The target is a bacterial DUF4189 domain-containing protein.

Target sequence: MKHIRTSLLLVAIFLPLFANAGDGYKITGKSGVMYFVAIDSSQQNNEDIYRYAVGEACAGKAICQVQYWVGSAPNSFPLTDSEVDSKLVHWQQNLNTGLRRWLVKCSASNLFASERECM

Starting nanobody (VHH), numbered sequentially like the target: QWQLVESGGGLVQAGGSLRLSCTASGFDFSKYYMGWYRQTAGNEREWVALIDTNGATSYADSVKGRFTISRDNAKNTVYLQMNSLKPEDTAVYYCTAWNIGIGSRDGGDYWGQGTPVTVSS

All structures and binding outcomes here are computational predictions, and none has been measured.

## Mutant 1

What does G107→K, in the binder's CDR3 loop, do to the starting design?

Result: It is predicted to diminish binding, so the starting design remains the running best. G107 only grazes target F77, and with lysine there the model finds no reliable binding position. A long, charged side chain may fit poorly beside that aromatic ring, or the loop may need glycine's flexibility.

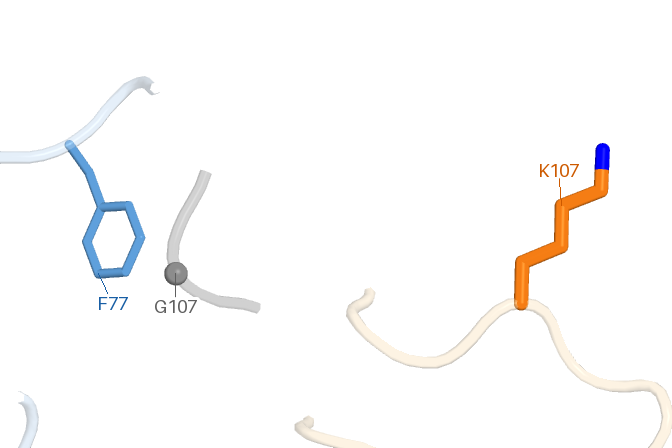
G107→K overlaid on the earlier pose near target F77, with the old side chain in gray, the new one in orange and target residues in blue. Dashes in these pictures mark polar contacts in a single prediction; the text follows the consensus of the predictions, so the two can differ.

## Mutant 2

How does the binder fare with A56→N in CDR2 and I102→E in CDR3?

Result: The modelled interaction gets stronger, and both substitutions enter the running best. N56 rests against target N96 as alanine did, now offering a polar amide to a polar neighbor. E102 keeps isoleucine's contact with target M119, gives up L103 and adds a backbone hydrogen bond to K87.

Elsewhere, binder G101 gains a backbone hydrogen bond to target R101, while binder R105 loses its packing against target D81 but keeps the salt bridge. The new backbone bonds may explain the gain, though neither substitution can be credited separately.

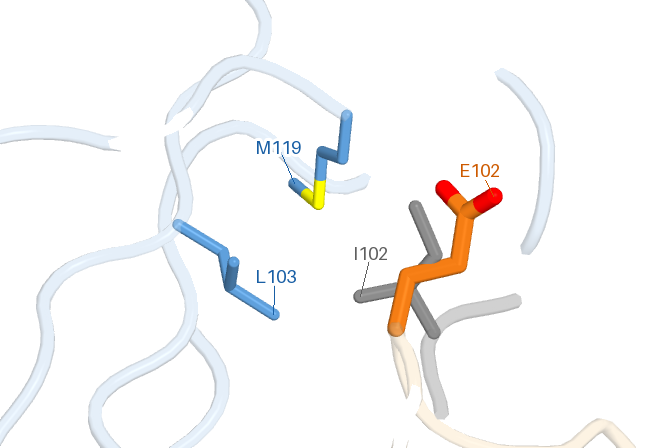
I102→E with target L103 and M119.

## Mutant 3

What follows from pairing S58→K in CDR2 with W98→L in CDR3?

Result: The mutant is far less likely to bind, by the model, and is set aside. In the running best, S58 only brushes target V33, whereas W98 lies against V33, M34 and Q65. The mutant cannot be placed with confidence. Leucine may be too small to cover this largely nonpolar patch, although a new charge near V33 could also be responsible.

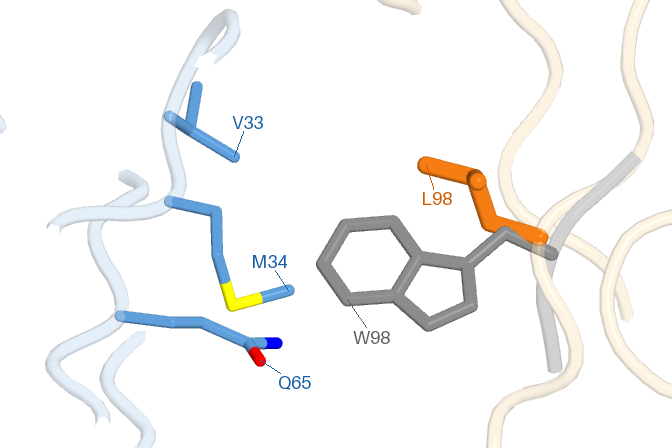
W98→L overlaid on the earlier pose, with target V33, M34 and Q65.

## Mutant 4

What happens with N56→K in CDR2 and I100→G in CDR3?

Result: The pair is expected to reduce affinity sharply, and the running best stands. N56 ordinarily meets target N96, while I100 leans on target L99 and makes a backbone hydrogen bond to Q92. No dependable complex emerges for the mutant. Glycine could still make a backbone bond, but it removes the hydrophobic side chain and may loosen the loop. Lysine's share in the loss is unknown.

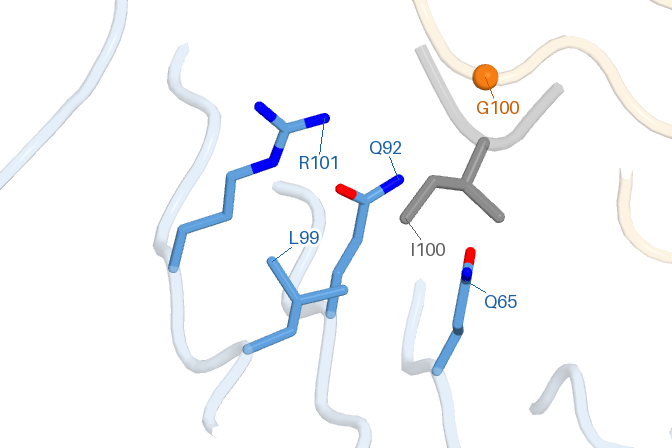
I100→G overlaid on the earlier pose, with target Q65, Q92, L99 and R101.

## Mutant 5

How do I100→L, E102→I and R105→K, all in CDR3, act together?

Result: The modelled interaction gets much weaker, so the mutant is dropped. Before the change, I100 contacts target Q92 and L99, and E102 contacts target K87 and M119. R105 hydrogen-bonds to the backbone of target L79, lies against L79 and V84, and forms a salt bridge with D81.

The mutant's placement is uncertain. Lysine keeps the positive charge but lacks arginine's flat, branched hydrogen-bonding group, which is one possible cause of the loss.

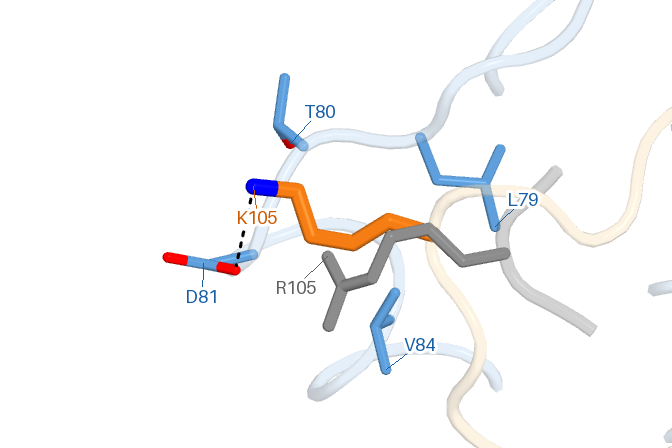
R105→K with target L79, T80, D81 and V84.

## Mutant 6

What if I100→L and E102→I come with N54→D in CDR2?

Result: This combination is predicted to boost binding and becomes the running best, with N56 retained. D54 skims target T97 just as asparagine did. L100 keeps the backbone hydrogen bond to target Q92 but loses the packing against L99. I102 preserves the contacts with target K87 and M119 and adds H90 and L103, surfaces that plausibly suit a hydrophobic side chain. Binder G101 loses its bond to target R101.

The contrast with mutant 5 casts suspicion on R105→K, but does not isolate it, because position 54 also differs.

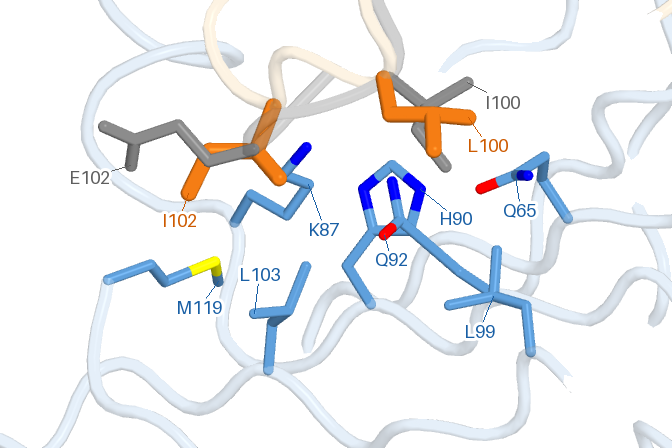
E102→I and I100→L with target Q65, K87, H90, Q92, L99, L103 and M119.

## Mutant 7

What is the effect of L50→K and N56→S in CDR2, plus G107→A in CDR3?

Result: They are expected to reduce affinity greatly, and none is kept. In the running best, L50 sits against target V33 and I63, N56 meets target N96, and G107 lightly touches target F77. The model cannot settle on a complex for the mutant. Burying lysine's charge against valine and isoleucine is a likely cost, though the other substitutions may contribute.

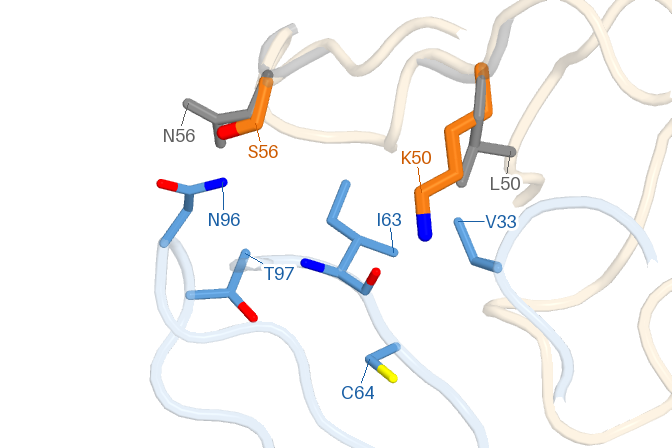
L50→K and N56→S overlaid on the earlier pose, with target V33, I63, C64, N96 and T97.

## Mutant 8

How does the design respond to L100→K and D106→E in CDR3?

Result: By the model, it is much less likely to bind, and the running best is unchanged. L100 supplies a backbone hydrogen bond to target Q92, while D106 has only glancing contact with target F77 and P78. Without a trustworthy mutant structure, the reason is tentative: lysine may be unwelcome near the target's nonpolar L99 and positive R101, or the longer glutamate may disturb the loop.

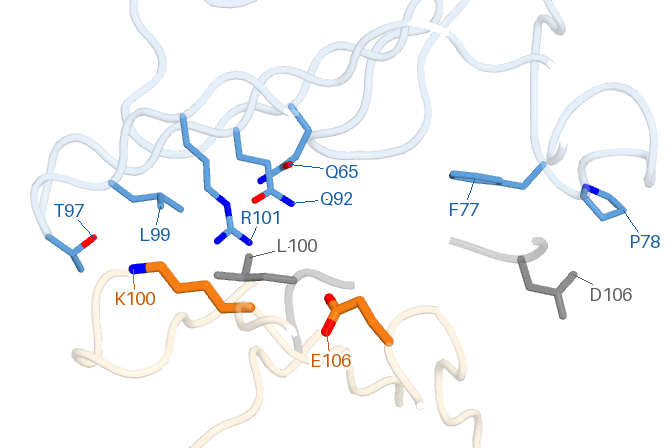
D106→E and L100→K overlaid on the earlier pose, with target residues including F77, P78, Q92, L99 and R101.

## Mutant 9

What comes of D52→S in CDR2 together with W98→A and R105→N in CDR3?

Result: Predicted binding falls steeply, and the mutant is discarded. D52 normally hydrogen-bonds to target N94, W98 covers target V33, M34 and Q65, and R105 engages target L79 and D81. No convincing arrangement is found afterward. Every replacement is shorter, and asparagine cannot form a salt bridge, so several parts of the interface may weaken at once.

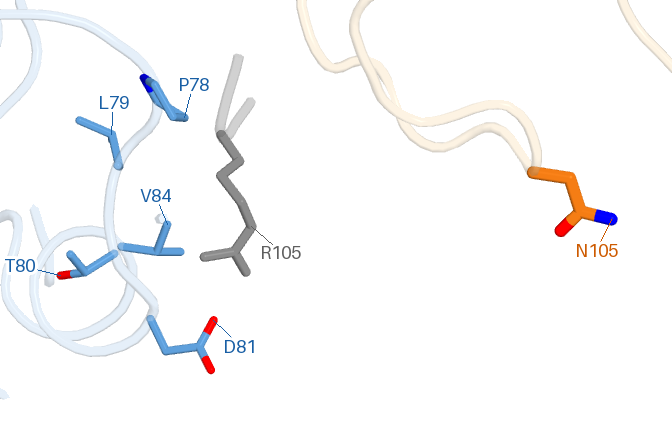
R105→N overlaid on the earlier pose, with target P78, L79, T80, D81 and V84.

## Mutant 10

Where do N56→V in CDR2 and R105→H in CDR3 leave the binder?

Result: Its modelled interaction is far weaker, and neither substitution is carried forward. The original residues contact target N96 from position 56 and target L79 and D81 from position 105, but the new contacts cannot be predicted reliably. Histidine is shorter than arginine and mostly uncharged at neutral pH, so it probably pairs poorly with D81. Valine also removes a polar group beside N96.

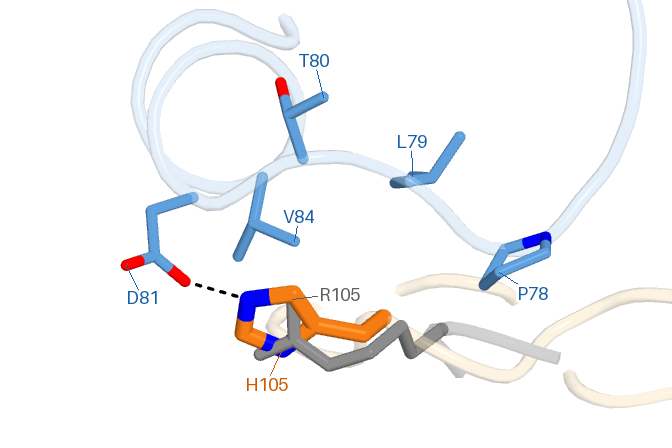
R105→H with target P78, L79, T80, D81 and V84.

## Mutant 11

What happens when the reversions N56→A and L100→I accompany G108→Q in CDR3?

Result: The set is predicted to diminish binding severely, so the running best stays. Beforehand, N56 touches target N96, L100 bonds through its backbone to target Q92, and G108 has no lasting target contact. The mutant has no well-defined binding position. Since A56 and I100 both contact the target in the starting design, contacts alone do not explain the loss.

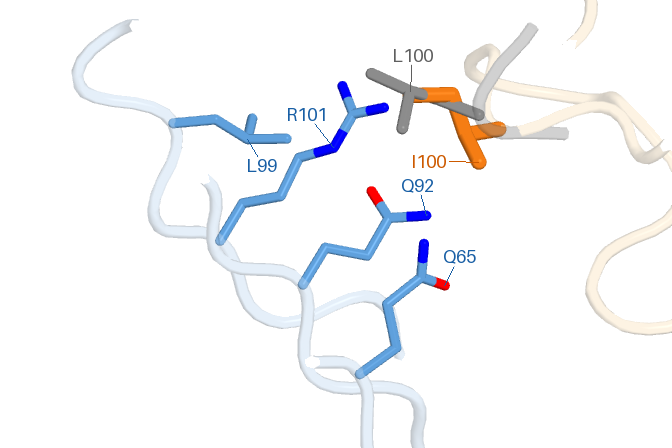
L100→I with target Q65, Q92, L99 and R101.

## Mutant 12

How do D52→G and N56→Y in CDR2 combine with G107→R in CDR3?

Result: Expected affinity is much lower, and all three are left behind. Glycine removes the side chain that can hydrogen-bond to target N94. Tyrosine adds bulk where N56 meets target N96, and arginine does so where G107 grazes target F77. A lost bond and crowding are both plausible, but the mutant's placement is too uncertain to distinguish them.

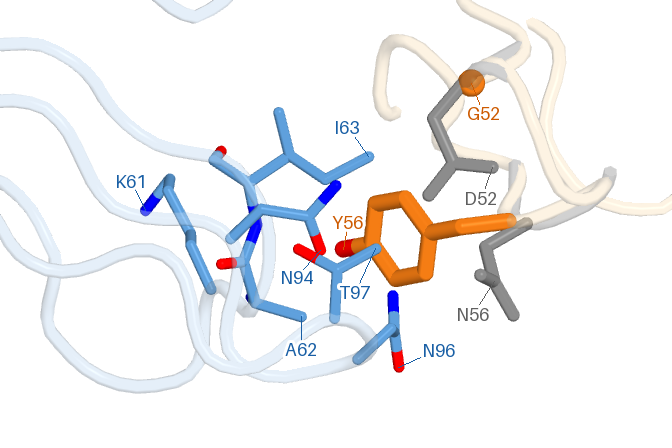
N56→Y and D52→G overlaid on the earlier pose, with target residues including I63, N94, N96 and T97.

## Mutant 13

What do Y33→H in CDR1 and L100→T and R105→V in CDR3 do together?

Result: They make binding far less likely, by the model, and are not adopted. In the running best, Y33 hydrogen-bonds to target N94, L100 to target Q92, and R105 to target L79 alongside its salt bridge with D81. The mutant yields no reliable complex. Valine cannot replace that charge pairing, histidine may fall short of N94, and threonine may alter the loop's shape.

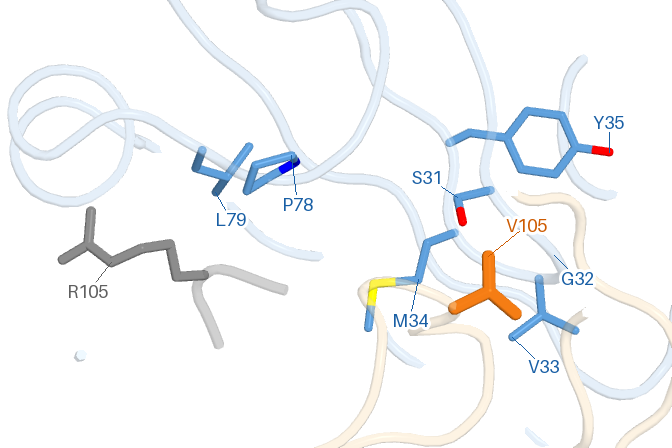
R105→V overlaid on the earlier pose, with target residues including S31, V33, M34, P78 and L79.

## Mutant 14

What does L100→I in CDR3 do by itself?

Result: It is predicted to diminish binding substantially, so leucine stays. I100 keeps the backbone hydrogen bond to target Q92 and adds packing against Q65 and L99, but binder I102 loses its backbone bond to target K87.

Isoleucine branches closer to the backbone than leucine and may shift the loop unfavorably. This isolated change shows that extra local contact need not improve a design. It could also account for some of the loss in mutant 11.

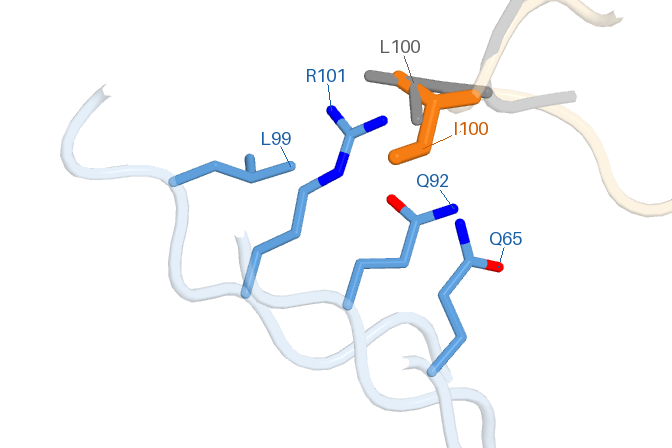
L100→I with target Q65, Q92, L99 and R101.

## Mutant 15

What does G108→A in CDR3 do on its own?

Result: It is expected to enhance affinity greatly, and A108 joins the running best. Neither glycine nor alanine here makes a persistent contact with the target. Elsewhere, binder G101 gains a backbone hydrogen bond to target Q65. Binder E44 loses its hydrogen bond to target S76, and binder I102 loses both its bond to target K87 and its packing against M119.

These exchanges do not readily explain so large a gain. Alanine restricts the backbone more than glycine, so it may steady CDR3 in a shape suited to the target.

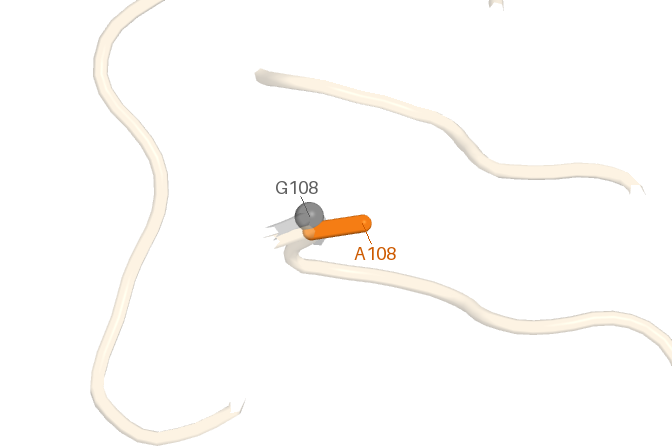
G108→A, with no target residue near enough to be drawn.

## Mutant 16

With A108 in place, what follows from D54→N in CDR2 and L100→I in CDR3?

Result: The modelled interaction gets weaker, and the running best holds. Position 54 still only skims target T97. I100 loses leucine's backbone bond to target Q92 and merely brushes Q65, Q92, L99 and R101, while binder G101 loses its bond to target Q65.

Binder L50 gains packing against target I63, as does binder W98 against target V33 and Q65, but this apparently fails to offset the lost bonds. The outcome agrees with mutant 14, although D54→N may share the responsibility.

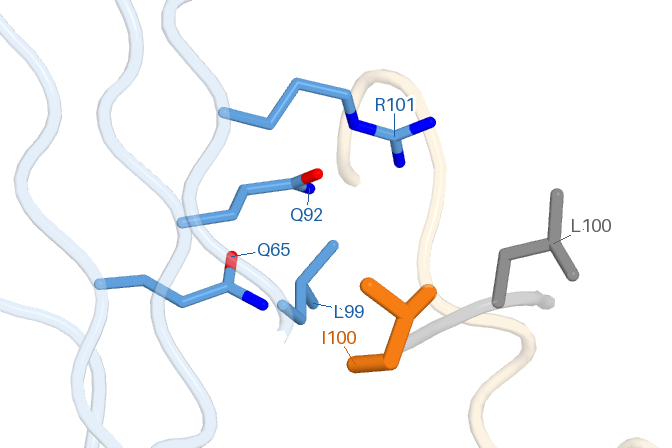
L100→I with target Q65, Q92, L99 and R101.

## What this target wants

The best design overall is mutant 15, which carries N54→D, A56→N, I100→L and G108→A. By the model, it is far more likely to bind than the starting design, and its interface is predicted with confidence.

Final sequence: QWQLVESGGGLVQAGGSLRLSCTASGFDFSKYYMGWYRQTAGNEREWVALIDTDGNTSYADSVKGRFTISRDNAKNTVYLQMNSLKPEDTAVYYCTAWNLGIGSRDGADYWGQGTPVTVSS

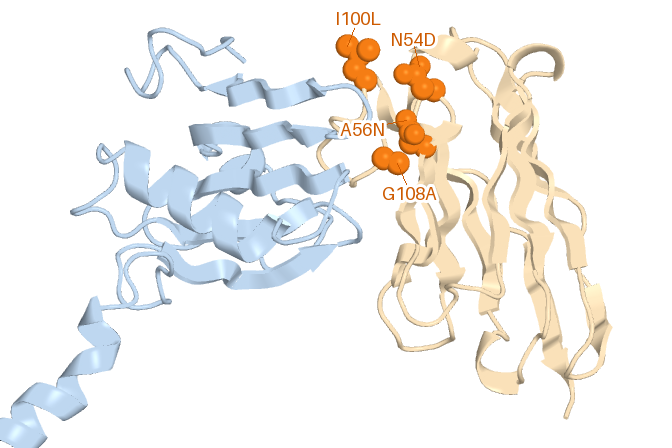
The whole final complex, with the target in pale blue, the binder in pale orange and side chains that differ from the start as orange spheres.

The predictions favor a CDR3 that hydrogen-bonds through its backbone, from binder L100 to target Q92, G101 to target Q65 and R105 to target L79. The clearest side-chain preferences, each shown by a single substitution, are leucine over isoleucine at 100 and alanine over glycine at 108. Both may work through loop shape. Arginine appears preferred at 105, where it lies against target L79 and V84 and, in earlier designs, pairs with D81. Every mutant replacing it is predicted to bind much less well, though each also has other changes.

Outside CDR3, the favored design uses hydrophobic W47 and L50 to cover the target's G32 and V33 patch, while binder Y37 hydrogen-bonds to target S31. Polar partners serve the target's asparagines: binder Y33 and D52 bond to N94, and binder N56 rests against N96.

The predictions argue against lysine in place of binder G107. On the less direct evidence of combined substitutions, they also discourage lysine at 50, 56 or 100 and smaller replacements for D52 or W98.